The target is a bacterial 7-carboxy-7-deazaguanine synthase.

Target sequence: MRIAEIFYSIQGEGRLVGLPSAFIRTSGCNLRCVWCDTPYTSWEPEGTEMSLPEIRQAVEIYPIRHVVITGGEPFLAPGIDELAAQLKTSGAHITIETAATLFKAVPCDLISMSPKLSNSTPWQKHNGRFAAMHEEHRLNFAVMQQFIDSYEYQLKFVVDREPDFIEISEVLDKLKSVDNTRVLIMPQARTRKELHDKSRWIVELCKQHGYGYSPRLQIELYGNRRGV

Starting minibinder sequence: VRDELLRYFTPEERAEFEALLRADPLAEYLFYRALSGGNLDRDVRDFLEALDTVAANSPPASAARYRRVRELAQRAWDRAR

The two are predicted to dock like this:
């Protein structure tokens, strides 16, 4: 399995915000988000090939009460299901952070889905070479529905502009049995200033729609640094 | 490792395989990723697994492309073994 990084930090996003967690970031993604916070897992992939025993040894130097498997797209990584199973056997709470474009049955405690809105599409980057591919894969309602039906979940949407809330409503209308208290909105931001400028109007729209607000503590505390 | 697998295609299979990769940036990326492991058998298994995962989660037309890429790679790998 190709691993970009293993580190220990605070969960900065979602329902488990503030919890000390061990992070396993896989390298590789089937999407090309224009605002990708971890381009070393997507646009310019980096990483080291690690066996499952090597990954476990590297993560077990930390307190492993909470483990977050993230990446690019963790469900693209070969052996993700076995890795999750081994970590669960050790007693860890497992969160998987995914774009929800690929489904595999895995033992985990929270599926944290981040469906990619149209604001993510790279129409201009690399002369638009990836735009059609990204548009084809970014929203997979069958996969989102499988995770909703089978797992404890959350839905996190990255919002850049107010009209993005219309698109979120359209996405949710195509899903069944969505609990709005599990829908979290977070600002697209790379700096503290961008985060601050967007947070107020995003919070007001969350109140209007009955959505949660997700902070981005890594950006608030450290800006856009590694470990996000 | 990528160059090693490519030697086991027929000329017609290689032309088709390369054309499919040029047309689909995701298929191209998945194949490029296979080079970095340094072990042909493991890298090809990982490539085929990734193609299967993507095909199973794609619309019918895209799924057919990933299955065809997978089929061509399997034929080359069968000759290499």
């Amino acid at each position: 399995m190709r691993i970009a990084e293993i580190f220990y930090s605070i969960q900065g996003e979602g329902r488990l915000v503030g919890l000390p967690s061990a992070f396993i970031r896989t390298s590789g993604c089937n999407l090309r988000c224009v605002w990708c916070d971890t381009p070393y897992t997507s646009w310019e992939p980096e990483g080291t090939e690690m066996s499952l025993p090597e990954i476990r040894q590297a993560v077990e130097i930390y307190p492993i009460r909470h483990v977050v498997i993230t990446g690019g797209e963790p469900f693209l990584a070969p052996g993700i299901d076995e890795l999750a199973a081994q970590l669960k056997t050790s007693g860890a709470h497992i969160t998987i952070e995914t774009a929800a474009t690929l489904f595999k049955a895995v033992p985990c405690d929270l599926i944290s889905m981040s469906p990619k809105l149209s604001n993510s599409t790279p129409w201009q980057k690399h002369n638009g070479r990836f735009a059609a591919m990204h548009e084809e894969h970014r929203l997979n309602f069958a996969v989102m529905q499988q995770f909703i039906d089978s797992y404890e979940y959350q839905l996190k949407f990255v919002v850049d502009r107010e009209p993005d809330f219309i698109e979120i409503s359209e996405v949710l209308d195509k899903l069944k049995s969505v609990d709005n208290t599990r829908v979290l909105i977070m600002p697209q931001a790379r700096t503290r200033k961008e985060l601050h400028d967007k947070s107020r109007w995003i919070v007001e729209l969350c109140k209007q729609h009955g959505y949660g607000y997700s902070p981005r503590l890594q950006i608030e505390l450290y800006g856009n640094r590694r470990g996000v | 490792v990528r160059d090693e697998l490519l030697r086991y295609f027929t000329p017609e299979e290689r032309a088709e395989f390369e054309a499919l990769l040029r047309a689909d940036p995701l298929a191209e990326y998945l194949f490029y990723r296979a080079l970095s492991g340094g072990n042909l058998d493991r890298d090809v298994r990982d490539f085929l697994e990734a193609l299967d995962t993507v095909a199973a989660n794609s619309p019918p037309a895209s799924a057919a492309r990933y299955r065809r890429v997978r089929e061509l790679a399997q034929r080359a790998w069968d000759r290499a073994r």

Every structure and every effect on binding described here comes from computation, not from experiment.

Problem: What does Tyr29Phe, in helix 3 of the binder, do to the starting design?

Solution: Predicted binding is unchanged. Phenylalanine rests against the target's Gly28 and Pro45 just as tyrosine does, so the hydroxyl appears to add little here. The starting design remains the current lead.

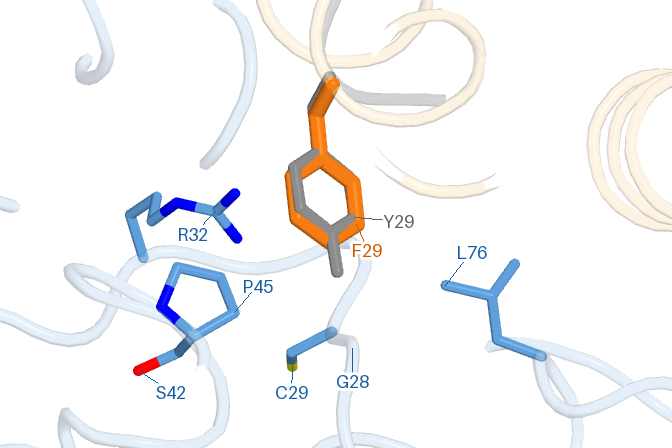
Tyr29Phe near the target's Gly28 and Pro45, with the old side chain gray, the new one orange and target residues blue. The close-ups each come from a single predicted structure, whose polar contacts are dashed; some don't hold up in repeat predictions, and the text doesn't count them.

Problem: How does Arg65Lys, in binder helix 5, compare with the current lead?

Solution: The mutation is predicted to be harmless, though no help. Arginine forms a salt bridge with the target's Glu136, whereas lysine keeps the charge but finds no lasting partner. That bridge seems dispensable. The binder keeps Arg65.

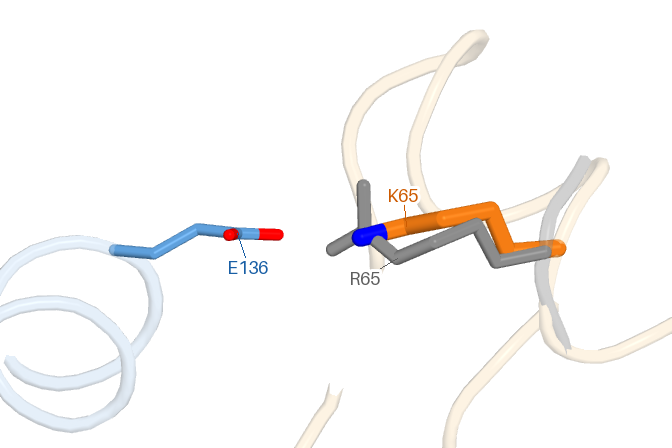
Arg65Lys and the target's Glu136.

Problem: What follows from Glu28Ala, in binder helix 3?

Solution: The result is a predicted loss. Glutamate pairs with the target's Arg129, while alanine is uncharged and too short to hold any contact. The binder's Tyr29 newly meets target Arg32, apparently without making up the difference. This salt bridge seems to matter more than the one to Glu136, and Glu28 stays.

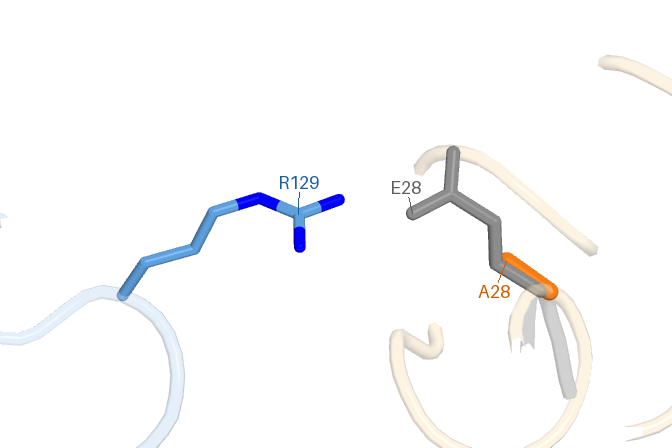
Glu28Ala and the target's Arg129.

Problem: How does the binder respond to Val54Gly + Arg65Asn, in helices 4 and 5?

Solution: The pair is strongly disfavored by the calculation and is dropped. Val54 only grazes the target's Leu76, Leu102 and His137, and Arg65 bridges to target Glu136. After the mutations, the binder cannot be placed reliably, so no new contacts can be read. Since losing that bridge is tolerated with Lys65, suspicion falls on glycine, which can destabilize a helix and leave a cavity. The trial does not separate the two mutations, however.

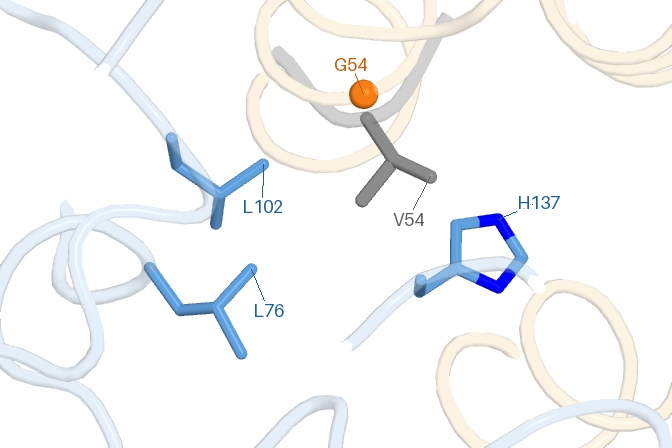
Val54Gly with the target's Leu76, Leu102 and His137.

Problem: What is the effect of Glu28Leu + Gly37Met, in binder helix 3 and the loop after it?

Solution: Predicted binding is sharply reduced. Leucine only brushes the target's Arg129 and cannot replace the salt bridge, and the binder's Pro25 loses its contact with that arginine too. Methionine reaches target Glu49, where glycine has no stable contact. The missing acid fits the Glu28Ala result, though replacing a flexible loop glycine may add to the cost. Neither mutation is kept.

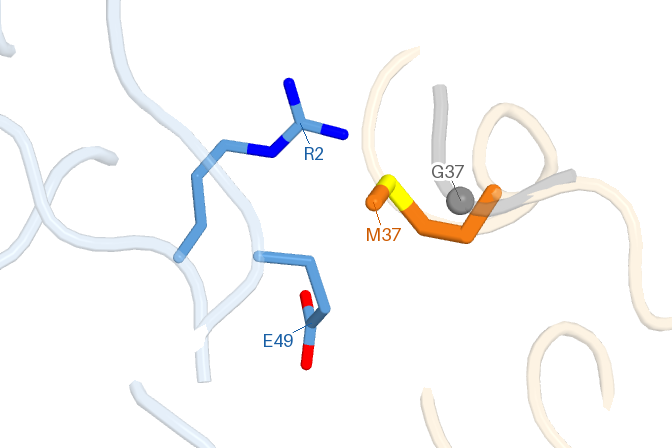
Gly37Met with the target's Arg2 and Glu49.

Problem: How does Ser62Lys, in binder helix 5, fare?

Solution: It underperforms in silico and is set aside. Serine hydrogen-bonds to the target's Glu136, while lysine lies against that residue and forms a salt bridge. These contacts look attractive and do not explain the loss. Possibly a long, flexible side chain is hard to accommodate here.

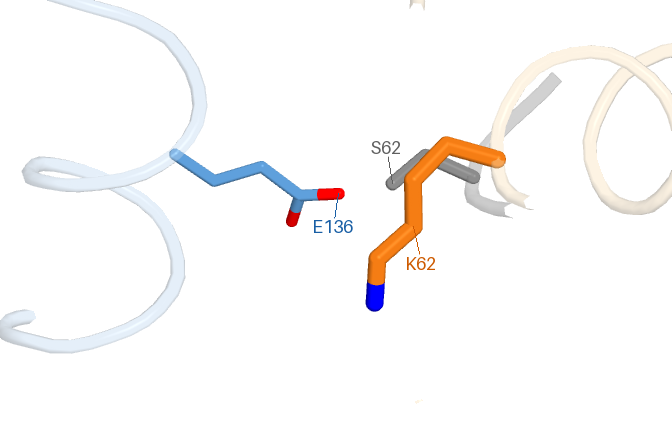
Ser62Lys and the target's Glu136.

Problem: What happens with Arg33Phe, in binder helix 3?

Solution: This trial gives a predicted gain. Arginine makes only glancing contact with the target's Arg2, Ser27, Leu76 and Ala77. Phenylalanine settles against target Arg2, Ser27, Gly28 and Pro45, and its backbone hydrogen-bonds to Arg2. Elsewhere, binder Tyr29 meets target Arg32, and binder Arg42 meets target Glu49.

A flat ring plausibly suits the surface offered by glycine and proline, and the mutation also removes a positive charge near the target's Arg2. The Arg33Phe design becomes the current lead.

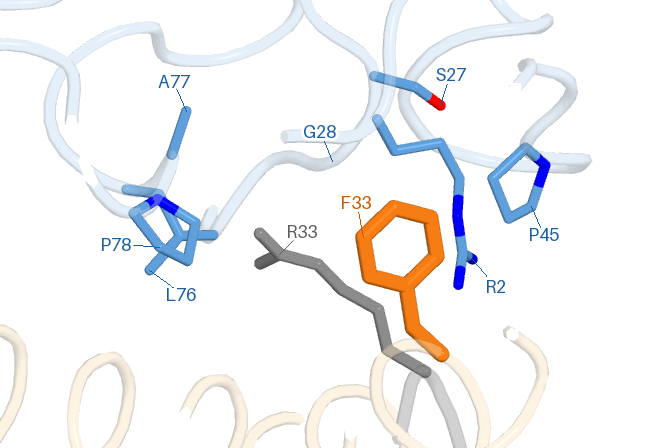
Arg33Phe among target residues including Arg2, Ser27, Gly28 and Pro45.

Problem: What comes of Leu21Lys + Ala34Pro, in binder helices 2 and 3?

Solution: Together they are predicted to be harmful. Position 21 stays at the fringe of the target's Arg129. Pro34 makes a backbone hydrogen bond to target Arg2, which alanine only skims in this comparison, and binder Leu35 gains contacts with target Arg2 and Pro78. However, the binder's Phe33 and Ser36 lose their hydrogen bonds to Arg2, and its Arg42 no longer rests against target Glu49.

Proline may distort the helix, or lysine may be unwelcome near Arg129. Both mutations are discarded.

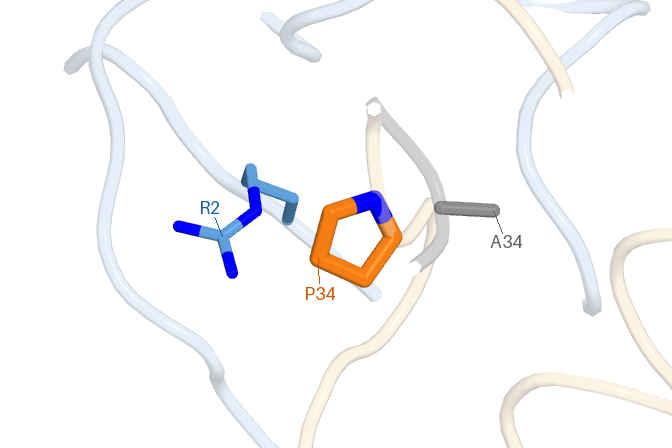
Ala34Pro and the target's Arg2.

Problem: How does Asp46Tyr + Ala50Met, in binder helix 4, compare with the current lead?

Solution: The pair outperforms it in silico. Asp46 touches the target's Pro78 but puts a negative charge near target Glu49. Tyrosine keeps the Pro78 contact, lies against Glu49, and hydrogen-bonds to both Glu49 and the backbone of target Met1. Ala50 hardly reaches the target's Leu76, whereas methionine covers Leu76 and Pro78. Binder Tyr29 also gains a hydrogen bond to the backbone of target Ser42, and binder Asp43 a salt bridge to target Arg2.

Relief of charge repulsion and fuller hydrophobic packing could both contribute, and their shares are unknown. Both mutations join Phe33 in the current lead.

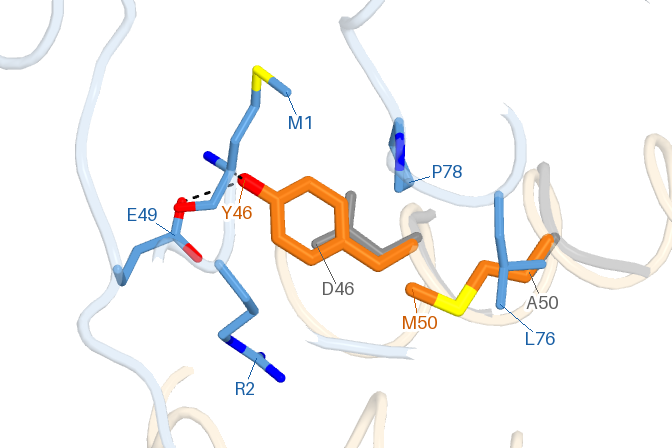
Asp46Tyr + Ala50Met with the target's Met1, Arg2, Glu49, Leu76 and Pro78.

Problem: What does Ser62Ala do in binder helix 5?

Solution: The calculation is indifferent to it. Alanine gives up the hydrogen bond to the target's Glu136 and stays only loosely in touch. Binder Pro25 and Asn57 gain contacts with target Met133 and Val143, respectively, while binder Asp24 comes near the like charge of Glu136. Taken with Ser62Lys, this suggests that small size matters more here than a polar bond. Ser62 is retained.

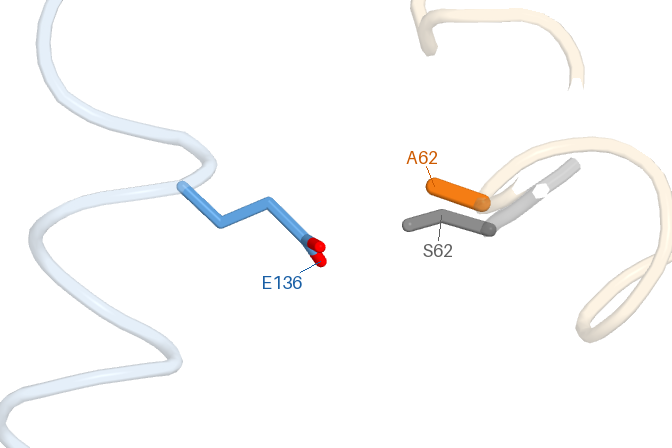
Ser62Ala and the target's Glu136.

Problem: How does the design fare with Tyr29Thr + Thr53Ile, in binder helices 3 and 4?

Solution: There is no clear predicted gain or loss. Tyr29 contacts the target's Arg32, Pro45 and Ser42 backbone, whereas threonine hydrogen-bonds to Arg32 and touches target Phe130. Thr53 lies against target Leu102 and Lys104 and hydrogen-bonds to the latter; isoleucine keeps Leu102 and trades Lys104 for target Leu76. Binder Tyr46 also shifts from target Met1 and Glu49 to the backbone of target Arg2. The exchanges may simply balance, and the current lead stands.

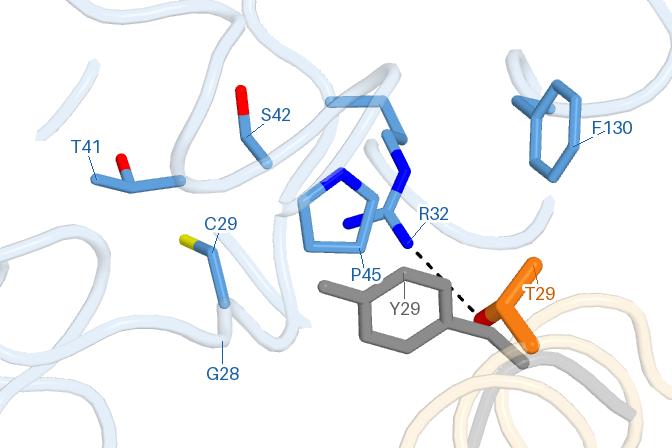
Tyr29Thr among target residues including Arg32, Ser42, Pro45 and Phe130.

Problem: What results from Arg42Trp + Met50Phe, both in binder helix 4?

Solution: Predicted binding is reduced, so neither is adopted. Arg42, although close to the like-charged target Arg2, forms a salt bridge with target Glu49; tryptophan holds no lasting contact. Phe50 touches the target's Leu76 and Pro78 as methionine does, but binder Thr53 stops resting against target Lys104. The lost bridge, a rigid ring that fits less well, or both could be responsible.

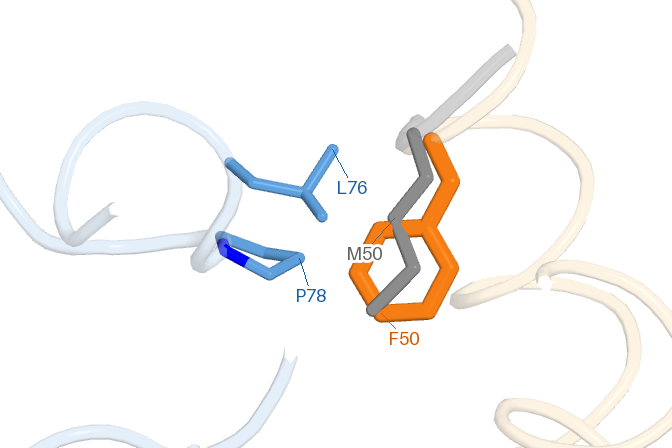
Met50Phe with the target's Leu76 and Pro78.

Problem: What is the effect of Asp24Arg + Val44Ala, in the loop before binder helix 3 and in helix 4?

Solution: The pair is predicted to be harmless but brings no benefit. Unlike aspartate, Arg24 forms a salt bridge with the target's Glu136, and binder Pro59 also gains contact there. Meanwhile binder Arg65 loses its own bridge, so one arginine seems merely to replace another. Position 44 has no stable target contact with either side chain. The current lead is unchanged.

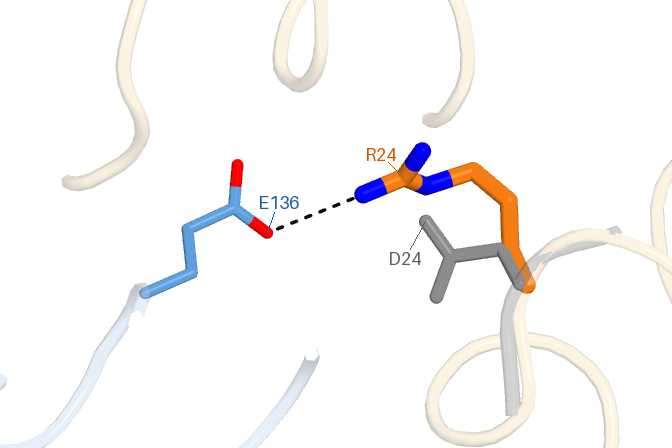
Asp24Arg and the target's Glu136.

Problem: How does Thr53Gln, in binder helix 4, perform?

Solution: It performs on a par with the current lead in silico. Glutamine keeps the contact with the target's Leu102 and exchanges threonine's hold on Lys104 for hydrogen bonds to the backbone of target Phe75 and Phe103. Binder Tyr46 again leaves target Met1 and Glu49 for the Arg2 backbone. The new bonds apparently only replace what is lost, and Thr53 stays.

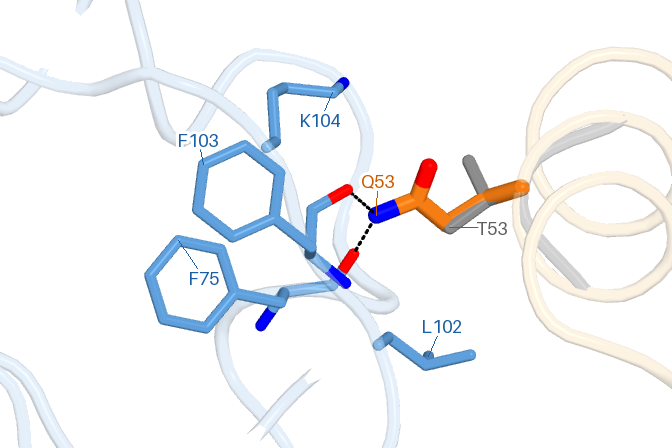
Thr53Gln with the target's Phe75, Leu102, Phe103 and Lys104.

Problem: What happens with Pro25Leu + Leu30Trp, both in binder helix 3?

Solution: A large predicted loss follows. Leu25 touches the target's Arg129 and Phe130, as proline does. Trp30 keeps leucine's contact with target Leu76, adds target Asn30 and hydrogen-bonds to the backbone of target Cys29. But binder Glu28 loses its salt bridge to Arg129, and binder Tyr46 its hydrogen bonds to target Met1 and Glu49. The bulky ring may displace the helix, or removing proline may loosen its first turn. The pair is not carried forward.

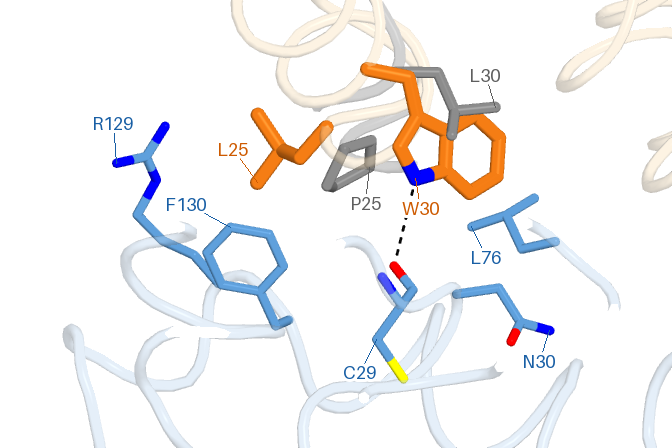
Pro25Leu + Leu30Trp with the target's Cys29, Asn30, Leu76, Arg129 and Phe130.

Problem: What comes of Met50Trp + Thr53Tyr, in binder helix 4?

Solution: The calculation heavily disfavors the combination, which is dropped. Trp50 keeps methionine's contacts with the target's Leu76 and Pro78 and adds a hydrogen bond to the Leu76 backbone. Tyr53 spreads beyond threonine's partners, target Leu102 and Lys104, to Phe75, Leu76 and Phe103, and bonds to the backbone of Phe103 and Lys104. Binder Pro59 gains contact with target Glu136, while binder Tyr29 loses its bond to target Ser42.

The richer contacts do not account for the outcome. Large rings a helical turn apart may crowd the same patch.

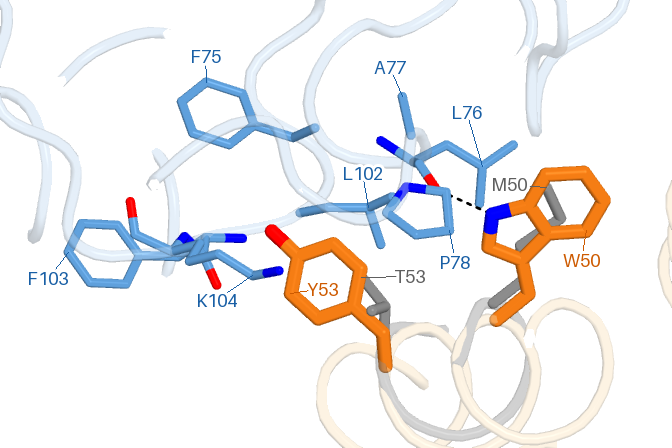
Met50Trp + Thr53Tyr with target residues including Phe75, Leu76, Pro78, Leu102, Phe103 and Lys104.

Problem: What does Leu21Met do in binder helix 2?

Solution: It leaves predicted binding essentially unchanged. Both side chains are hydrophobic and only marginally near the target's Arg129, so the interface probably notices little difference. Leu21 is kept.

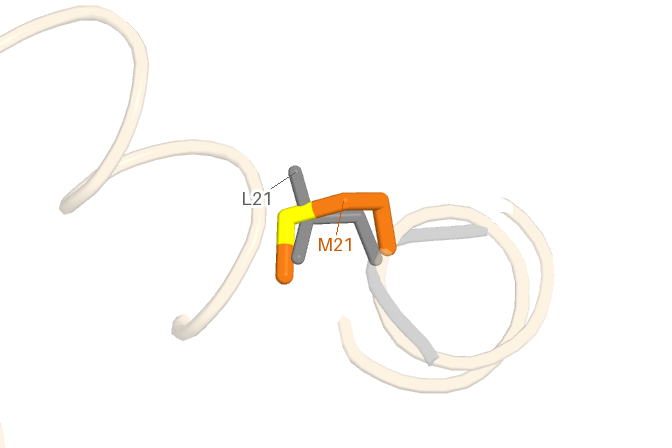
Leu21Met, with no target residue close enough to be drawn.

The best design overall carries Arg33Phe + Asp46Tyr + Ala50Met. Its predicted binding is far better than that of the starting design, and its interface is modelled with confidence.

Final sequence: VRDELLRYFTPEERAEFEALLRADPLAEYLFYFALSGGNLDRDVRYFLEMLDTVAANSPPASAARYRRVRELAQRAWDRAR

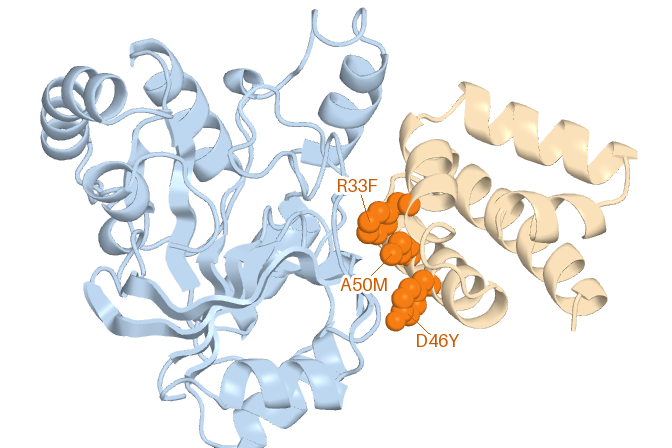
The whole final complex, with the target pale blue, the binder pale orange and the side chains that differ from the start as orange spheres.

Against this target, the predictions favor an interface carried mainly by binder helices 3 and 4. Helix 3 does best with an acid at 28 facing the target's Arg129 and an aromatic ring at 33 against target Arg2, Ser27, Gly28 and Pro45. In helix 4, the favored combination is tyrosine at 46, beside target Glu49 and Pro78, with a flexible hydrophobic methionine at 50 over target Leu76 and Pro78. Binder Leu26, Asn57 and Tyr66 also contact the target, but their alternatives are untested.

The calculation is more permissive at binder positions 29 and 53, where moderate substitutions are tolerated. It accepts a small residue at 62 and shows no reward for new salt bridges to the target's Glu136.

The predictions argue against removing the binder's acid at 28 or placing lysine at 62. On evidence from paired mutations only, they also discourage glycine at 54, proline at 34, large rings at 30, 50 and 53, and replacing binder Pro25, Gly37 or Arg42. Added bulk and extra contacts do not by themselves improve predicted binding, and seem to help when the existing interactions stay in place.